# Interface mutations in a minibinder against a PhnB-like protein

The target is a PhnB-like domain-containing protein from Eubacteriales.

Target sequence: MQIIPRIYMSGSCKEAIALYMDVFAASVDYMMTFGDAKMGSIEQKNLIINSQIDISGNKFHLADNMNMDIISGNQLSLTVVMNNQDEVKAAFEKLKVGGNVMIEPAPTFFSPCHCGLVDKYGITWQINCTK

Starting binder sequence: SRFERVKALIRARRPAAREALGRDVTLALAPKPGARASFYLIWIDDGRDVELPPAEVAALLDDDSLSDDEVVDRLVERAIEEAR

This is the structural model for those sequences.
Amino acid sequence: MQIIPRIYMSGSCKEAIALYMDVFAASVDYMMTFGDAKMGSIEQKNLIINSQIDISGNKFHLADNMNMDIISGNQLSLTVVMNNQDEVKAAFEKLKVGGNVMIEPAPTFFSPCHCGLVDKYGITWQINCTK
Amino acid sequence: SRFERVKALIRARRPAAREALGRDVTLALAPKPGARASFYLIWIDDGRDVELPPAEVAALLDDDSLSDDEVVDRLVERAIEEAR
Repeated sequence: MQIIPRIYMSGSCKEAIALYMDVFAASVDYMMTFGDAKMGSIEQKNLIINSQIDISGNKFHLADNMNMDIISGNQLSLTVVMNNQDEVKAAFEKLKVGGNVMIEPAPTFFSPCHCGLVDKYGITWQINCTK
Repeated sequence: SRFERVKALIRARRPAAREALGRDVTLALAPKPGARASFYLIWIDDGRDVELPPAEVAALLDDDSLSDDEVVDRLVERAIEEAR
């Protein structure tokens, strides 16, 4: 059994995938456009109808959904545990661009460096390390 | 497989692609519906991309005279050429 988060975006999916490839060393397992599926309008042909990325063995589905409003909520976040403080700070600096910082990188009782933010695509991240 | 080995080697070529193009990019090799694979060069700041023709990607992946590193280097070089 596997649990795979599915994330919908409003046309920025390919841009977000590129960001996560940079920040988290994500790889693309597959990426299918509306044009590839022969679906949607000609304006949508380069949007992502479905994709899967891999972040350190964890699978994520990303897609553009043009049929509903995409709403960022506060109930769910993704926790990333990195190898050291420098990695946490580097990821934070890249993800915060165009987003909203909730918690600046700082020590906590459970991590020498913890931060929290919502990125420009509306995804909430908690990022920390154990060393 | 060669596909998986080549895919694993691509990330190390990002610095050379960035230097050649003067902008930050990522590189991806992924299965393509109706073909063997696609190779992408994607600008991180706006998500525009260049996709190599699938037939060209297949020809390189299937060339037994090339090492995995030579396949990766040719894919990257071709994507940079298409991006210019």

All structures and effects on binding are computed estimates, untested by experiment.

## The first helix and first strand

The first trial combines the binder mutations R11Q, R14N and I44R, and ranks lower than the starting design. In the first helix, Gln11 packs against target Met21 without arginine's hydrogen bond to its backbone, and Asn14 gives up a salt bridge to target Asp22. Loop residue 44 shifts from target Asp22 to Ala18 and Leu19. No single change can be blamed, and the starting design remains the parent sequence, the one on which further mutations are made.

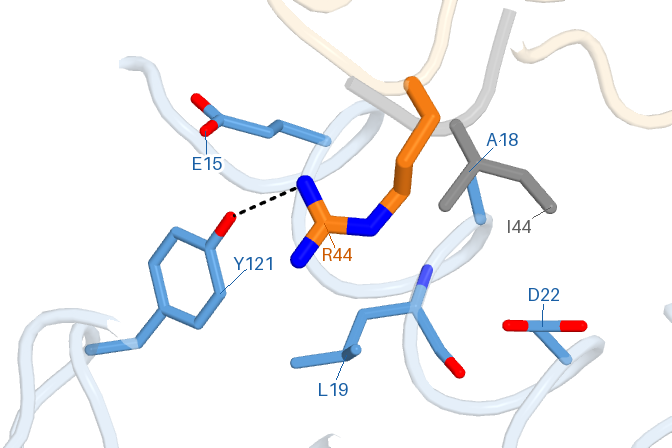
I44R near target Glu15, Ala18, Leu19, Asp22 and Tyr121, with the old side chain gray, the new one orange and target residues blue. Each close-up shows one of several predicted models, with close polar atoms joined by dashes; the text counts only contacts that most of the models share.

R14N, A28L and P33N together are predicted to improve binding. On the binder's first strand, Ala28 reaches only target Val28, whereas leucine spans Met21, Val28 and Met31. Binder Ala30 and Pro31 also engage target Met31, the latter through a backbone hydrogen bond, and Asn33 preserves the contact with target Met32. Fuller hydrophobic packing plausibly outweighs the salt bridges lost from binder positions 14 and 7 to target Asp22 and Asp29. All three mutations enter the parent sequence.

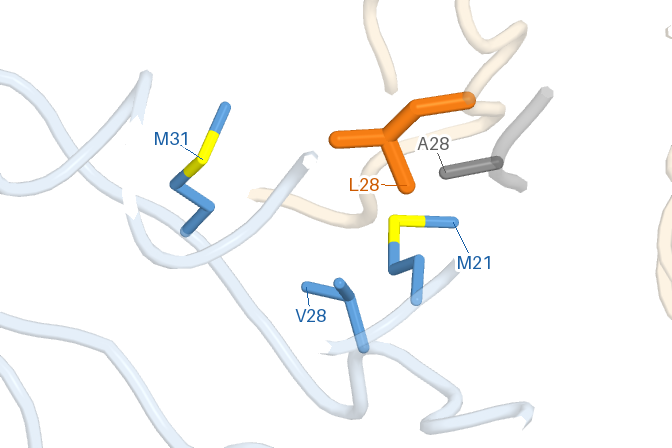
A28L beside target Met21, Val28 and Met31.

With K7Y, L27D and L28I, the design ranks far worse. The parent sequence uses Lys7 to hydrogen-bond to the backbone of target Val28 and Leu28 to cover the hydrophobic patch, while Leu27 only grazes target Met21. The variant cannot be placed reliably on the target, so its contacts offer no explanation.

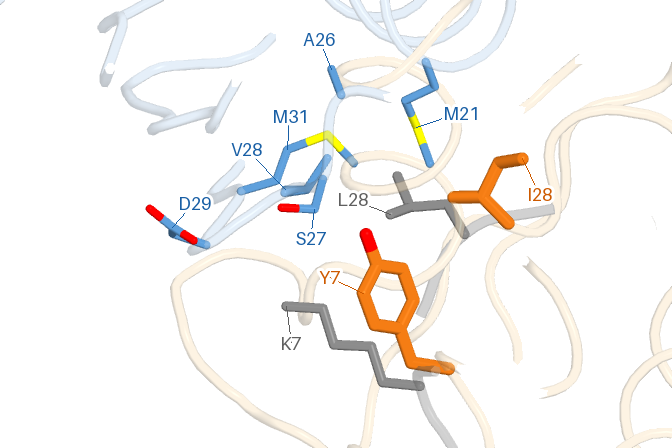
L28I and K7Y, overlaid on the parent pose, near target Met21, Val28, Asp29 and Met31.

The modelled interaction also gets much weaker with R11L, L28V and K32E. Leu11 loses the hydrogen bond to target Met21, and the shorter valine no longer reaches target Met31. Glu32 puts a negative charge beside target Asp36, where lysine forms a salt bridge. Repulsion and reduced packing probably both contribute.

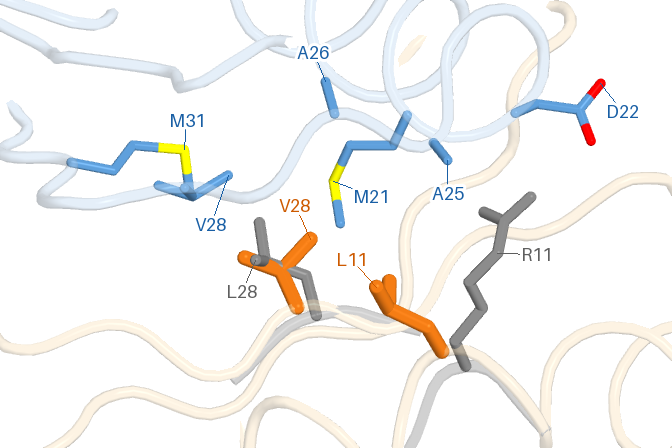
L28V and R11L with target Met21, Ala25, Val28 and Met31.

## Polar contacts around the strands

A variant carrying K32M and D49A is expected to be a much weaker binder. Neutral side chains replace the binder's salt-bridge partners for target Asp36 and Lys14, respectively. No dependable binding arrangement emerges, which suggests that one or both charge pairs help position the binder.

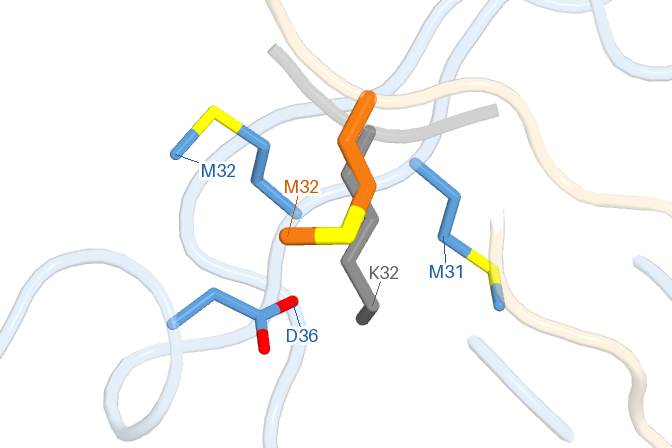
K32M beside target Met31, Met32 and Asp36.

The trial of K7G, R18K and R36G ranks lower. Gly7 has no side chain to bond with the backbone of target Val28, and Lys18, although still positive, drops arginine's salt bridge to target Asp22. Binder position 36 has no lasting contact in either form, making the helix mutations the likelier causes.

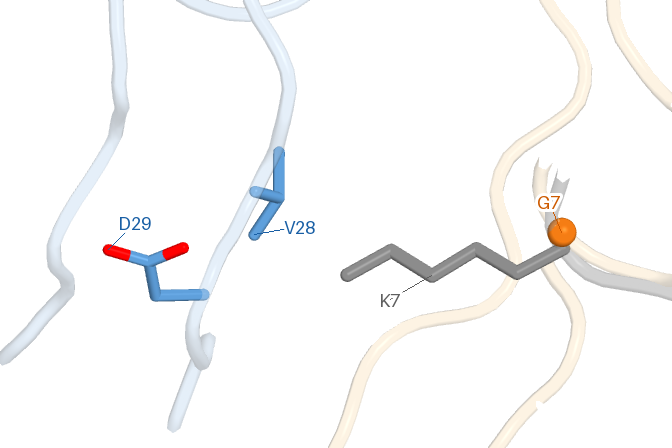
K7G near target Val28 and Asp29.

Pairing K7N with P31L is predicted to impair binding. Asn7 merely brushes target Val28, apparently too short to replace lysine's hydrogen bond. Leu31 retains the backbone bond to target Met31 and packing against Tyr30, but loses Asp29. Neighbouring binder residues Ala30 and Asn33 also lose contacts, suggesting a less closely seated strand.

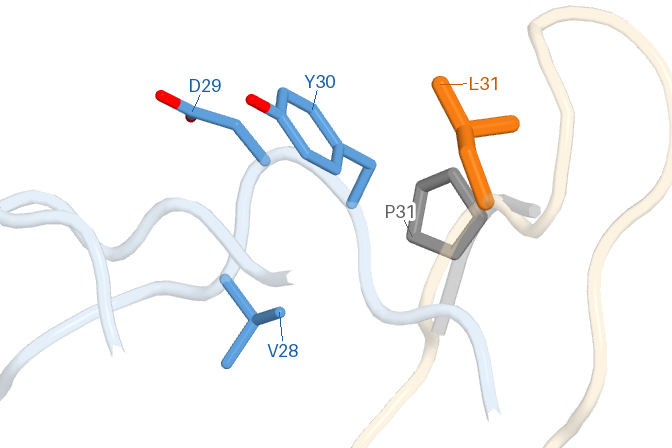
P31L alongside target Val28, Asp29 and Tyr30.

## The loop facing the target helix

K32R, I44L and D49Y rank far lower as a set. In the parent sequence, Ile44 lies against target Ala18, Leu19 and Asp22, and the other two positions form salt bridges. The variant has no reliable placement. Removing the charge opposite target Lys14 is the most drastic chemical change, although the two conservative mutations may also matter.

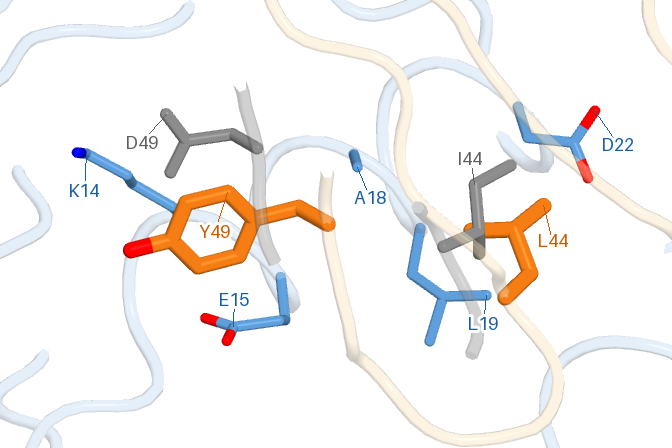
I44L and D49Y with target Lys14, Ala18, Leu19 and Asp22.

Introducing A30S and I44E makes the modelled interaction much weaker, and leaves the binding geometry uncertain. Serine adds polarity where Ala30 meets target Met31, while glutamate brings a negative charge to a position facing target Asp22. Either mismatch could be responsible.

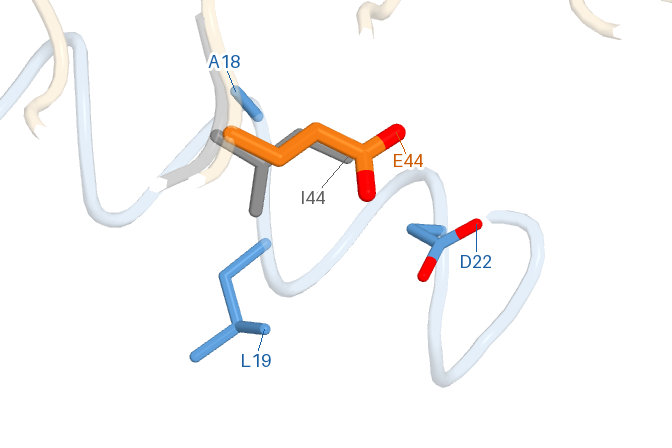
I44E, superimposed on the parent pose, near target Ala18, Leu19 and Asp22.

With I44R and I80L, the design is expected to be a much stronger binder. Arg44 keeps isoleucine's packing against target Ala18, Leu19 and Asp22 and adds a salt bridge to Asp22, as suits a long aliphatic chain with a charged tip. Binder Tyr40 also gains contact with target Lys14. Position 80, in the binder's third helix, makes no persistent contact before or after. Arginine is thus the likelier contributor, but its presence in the lower-ranked first trial suggests that context matters. Both mutations join the parent sequence.

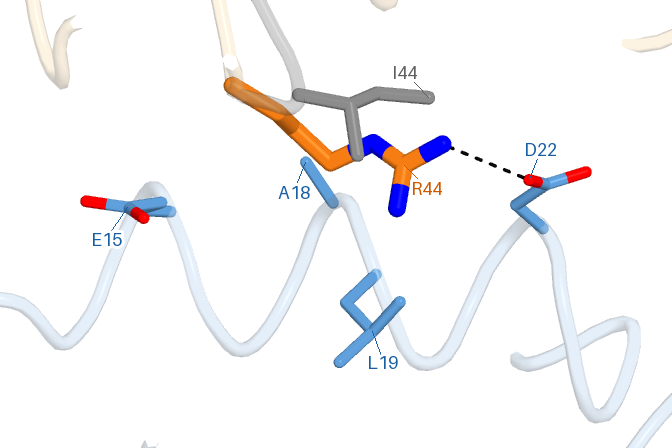
I44R against target Glu15, Ala18, Leu19 and Asp22.

## The face of the binder's sheet

The combination of L28V and G47W ranks worse than this new parent sequence. Valine again falls short of target Met31. Trp47, on the third strand, packs against target Ser12 and Glu15 where glycine makes hardly any contact, but this added surface does not appear to compensate.

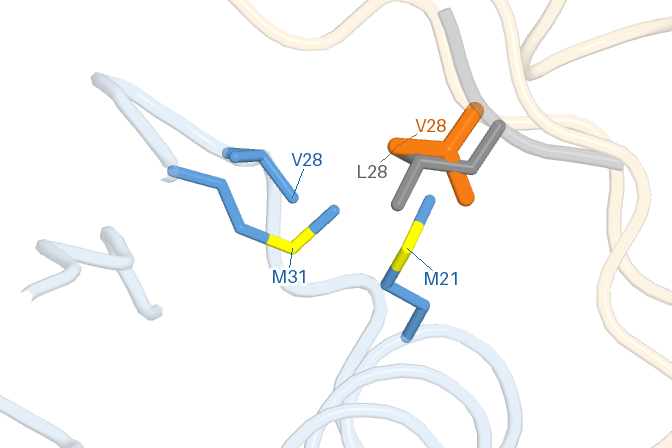
L28V beside target Met21, Val28 and Met31.

L28I, K32L and I42E are predicted to impair binding severely. They alter the branching of the side chain on the hydrophobic patch, remove the charge paired with target Asp36, and put an acid where Ile42 rests on target Ala18. Without a trustworthy model of the complex, their effects cannot be separated.

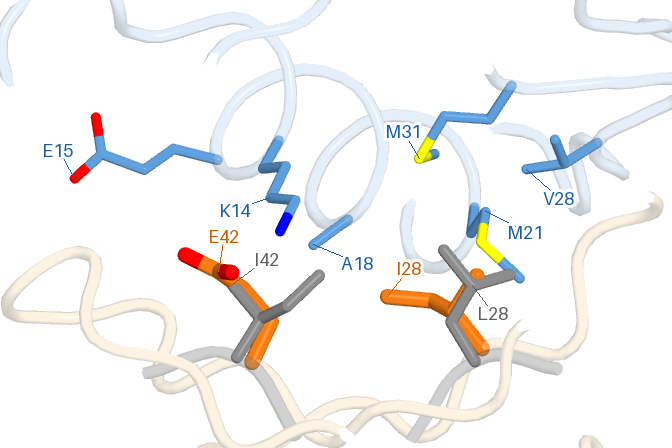
L28I and I42E with target Lys14, Ala18, Met21, Val28 and Met31.

The design bearing L27E, P31R and R44L ranks far lower, and its position on the target is unresolved. Leucine cannot reproduce the polar interactions of Arg44, and arginine replaces the compact Pro31 ring that lies against target Asp29. These changes seem more consequential than replacing Leu27, whose contact is marginal.

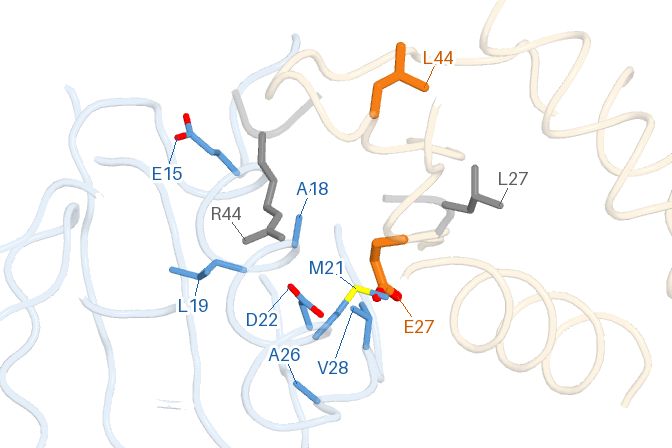
R44L and L27E, overlaid on the parent pose, near target Ala18, Leu19, Met21 and Asp22.

After P31M and Y40Q, the modelled interaction gets much weaker. The new methionine maintains the backbone hydrogen bond to target Met31 but loses proline's packing against target Asp29. On the second strand, Gln40 hydrogen-bonds to target Lys14, whereas tyrosine packs against both Lys14 and Met31. A hydrogen bond seems a poor exchange for the two rings' packing.

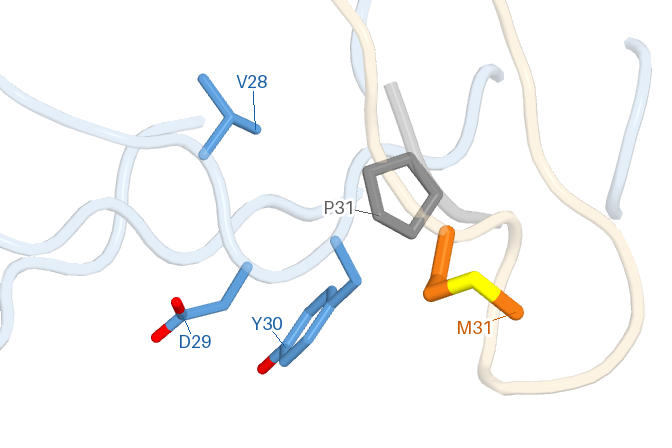
P31M alongside target Val28, Asp29 and Tyr30.

P31W, I42E and D49E yield a design that ranks far worse and has no well-defined placement. Tryptophan is much bulkier than proline, Glu42 again brings charge to the contact with target Ala18, and Glu49 lengthens the partner of target Lys14. Any of these could disturb the fit.

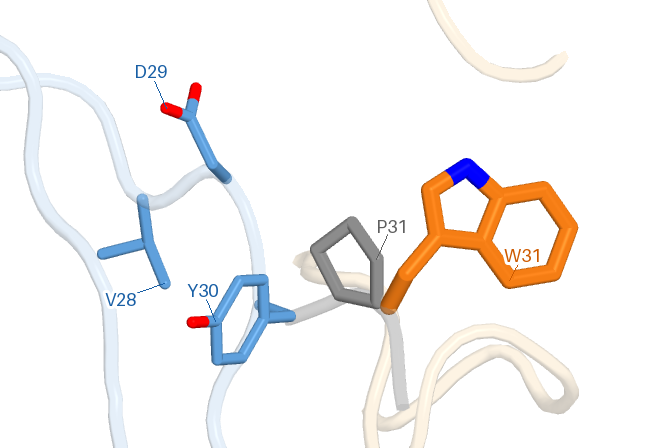
P31W, superimposed on the parent pose, near target Val28, Asp29 and Tyr30.

The K32M and D49N variant is expected to be a far weaker binder. Binder Met32 still touches target Asp36, and Asn49 packs against and hydrogen-bonds to target Lys14, but both salt bridges disappear. Since contact persists, the charges themselves probably matter, although the trial does not distinguish between them.

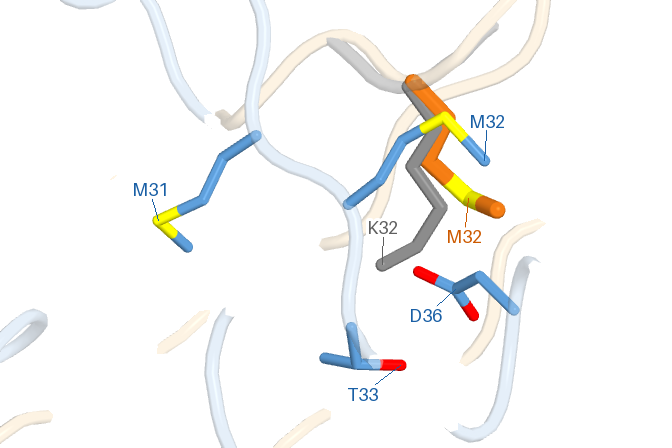
K32M with target Met31, Met32, Thr33 and Asp36.

## Contacts along the target helix and adjoining loop

Together, N33D, I42R and R44L rank far lower. The original residues meet target Met32, Ala18 and the helix surface around Asp22, respectively, while the variant's contacts cannot be established. An arginine at binder position 42, possibly repelled by target Lys14, appears to be no substitute for one at 44 in this combination.

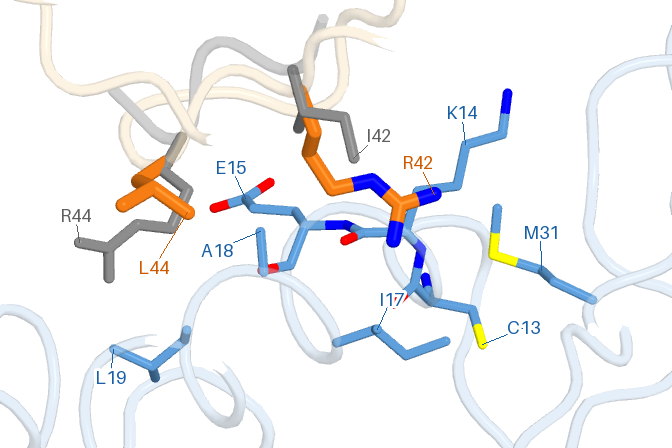
R44L and I42R, overlaid on the parent pose, near target Lys14, Glu15, Ala18 and Leu19.

R11Q, L27M and A35G are predicted to improve binding, and are carried forward. Arg11 hydrogen-bonds to the backbones of target Ala25 and Ala26; glutamine keeps the Ala26 bond and packs against target Met21. Met27, like leucine, only skims that residue, and binder position 35 remains without a stable contact. Binder Arg18, Pro31 and Ile42 gain packing against target Asp22, Tyr30 and Lys14, respectively. Arg44 loses its salt bridge to target Asp22, so that pairing appears dispensable. The gain may reflect several small adjustments and cannot be credited to one mutation.

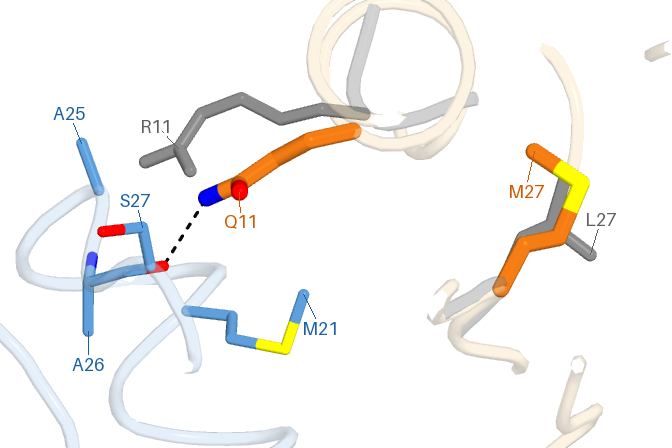
R11Q and L27M near target Met21, Ala25, Ala26 and Ser27.

## The interface as a whole

The best design carries R11Q, R14N, L27M, A28L, P33N, A35G, I44R and I80L. It ranks far higher than the starting design and has a confidently predicted interface.

Final binder sequence: SRFERVKALIQARNPAAREALGRDVTMLLAPKNGGRASFYLIWRDDGRDVELPPAEVAALLDDDSLSDDEVVDRLVERALEEAR

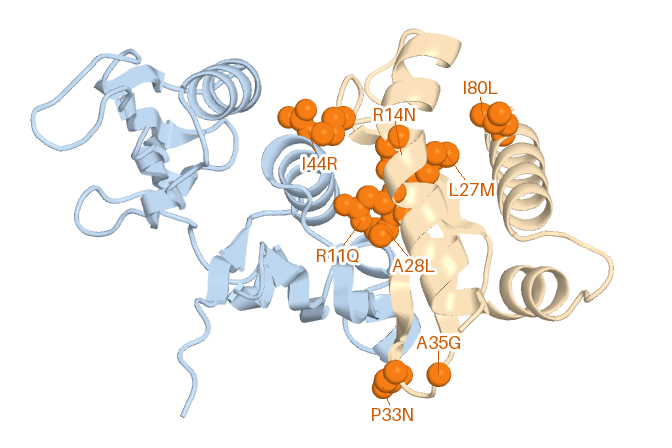
The final complex, with the target pale blue, the binder pale orange and side chains that differ from the start as orange spheres.

Because every trial changes several residues, the preferences at individual positions are inferences. The predictions favor a hydrophobic centre in which binder Leu28 spans target Met21, Val28 and Met31. Around it, they favor a small Ala30, a compact Pro31 bonded to the target backbone, an aromatic Tyr40 against target Lys14 and Met31, and a nonpolar Ile42 against target Ala18.

Beyond this centre, they favor complementary charges: binder Lys32 with target Asp36, Asp49 with target Lys14, and Arg18 with target Asp22. Long polar side chains at binder positions 7 and 11 reach the target backbone. Arginine suits position 44, where it ultimately packs along the target helix and hydrogen-bonds to target Tyr121 and the Glu15 backbone.

The predictions disfavor combinations that put valine or isoleucine at binder position 28, replace Lys7, Pro31 or Tyr40, add charge at 42, or place leucine or glutamate at 44. Every variant that alters Lys32 or Asp49 ranks far lower, so both salt bridges are best preserved.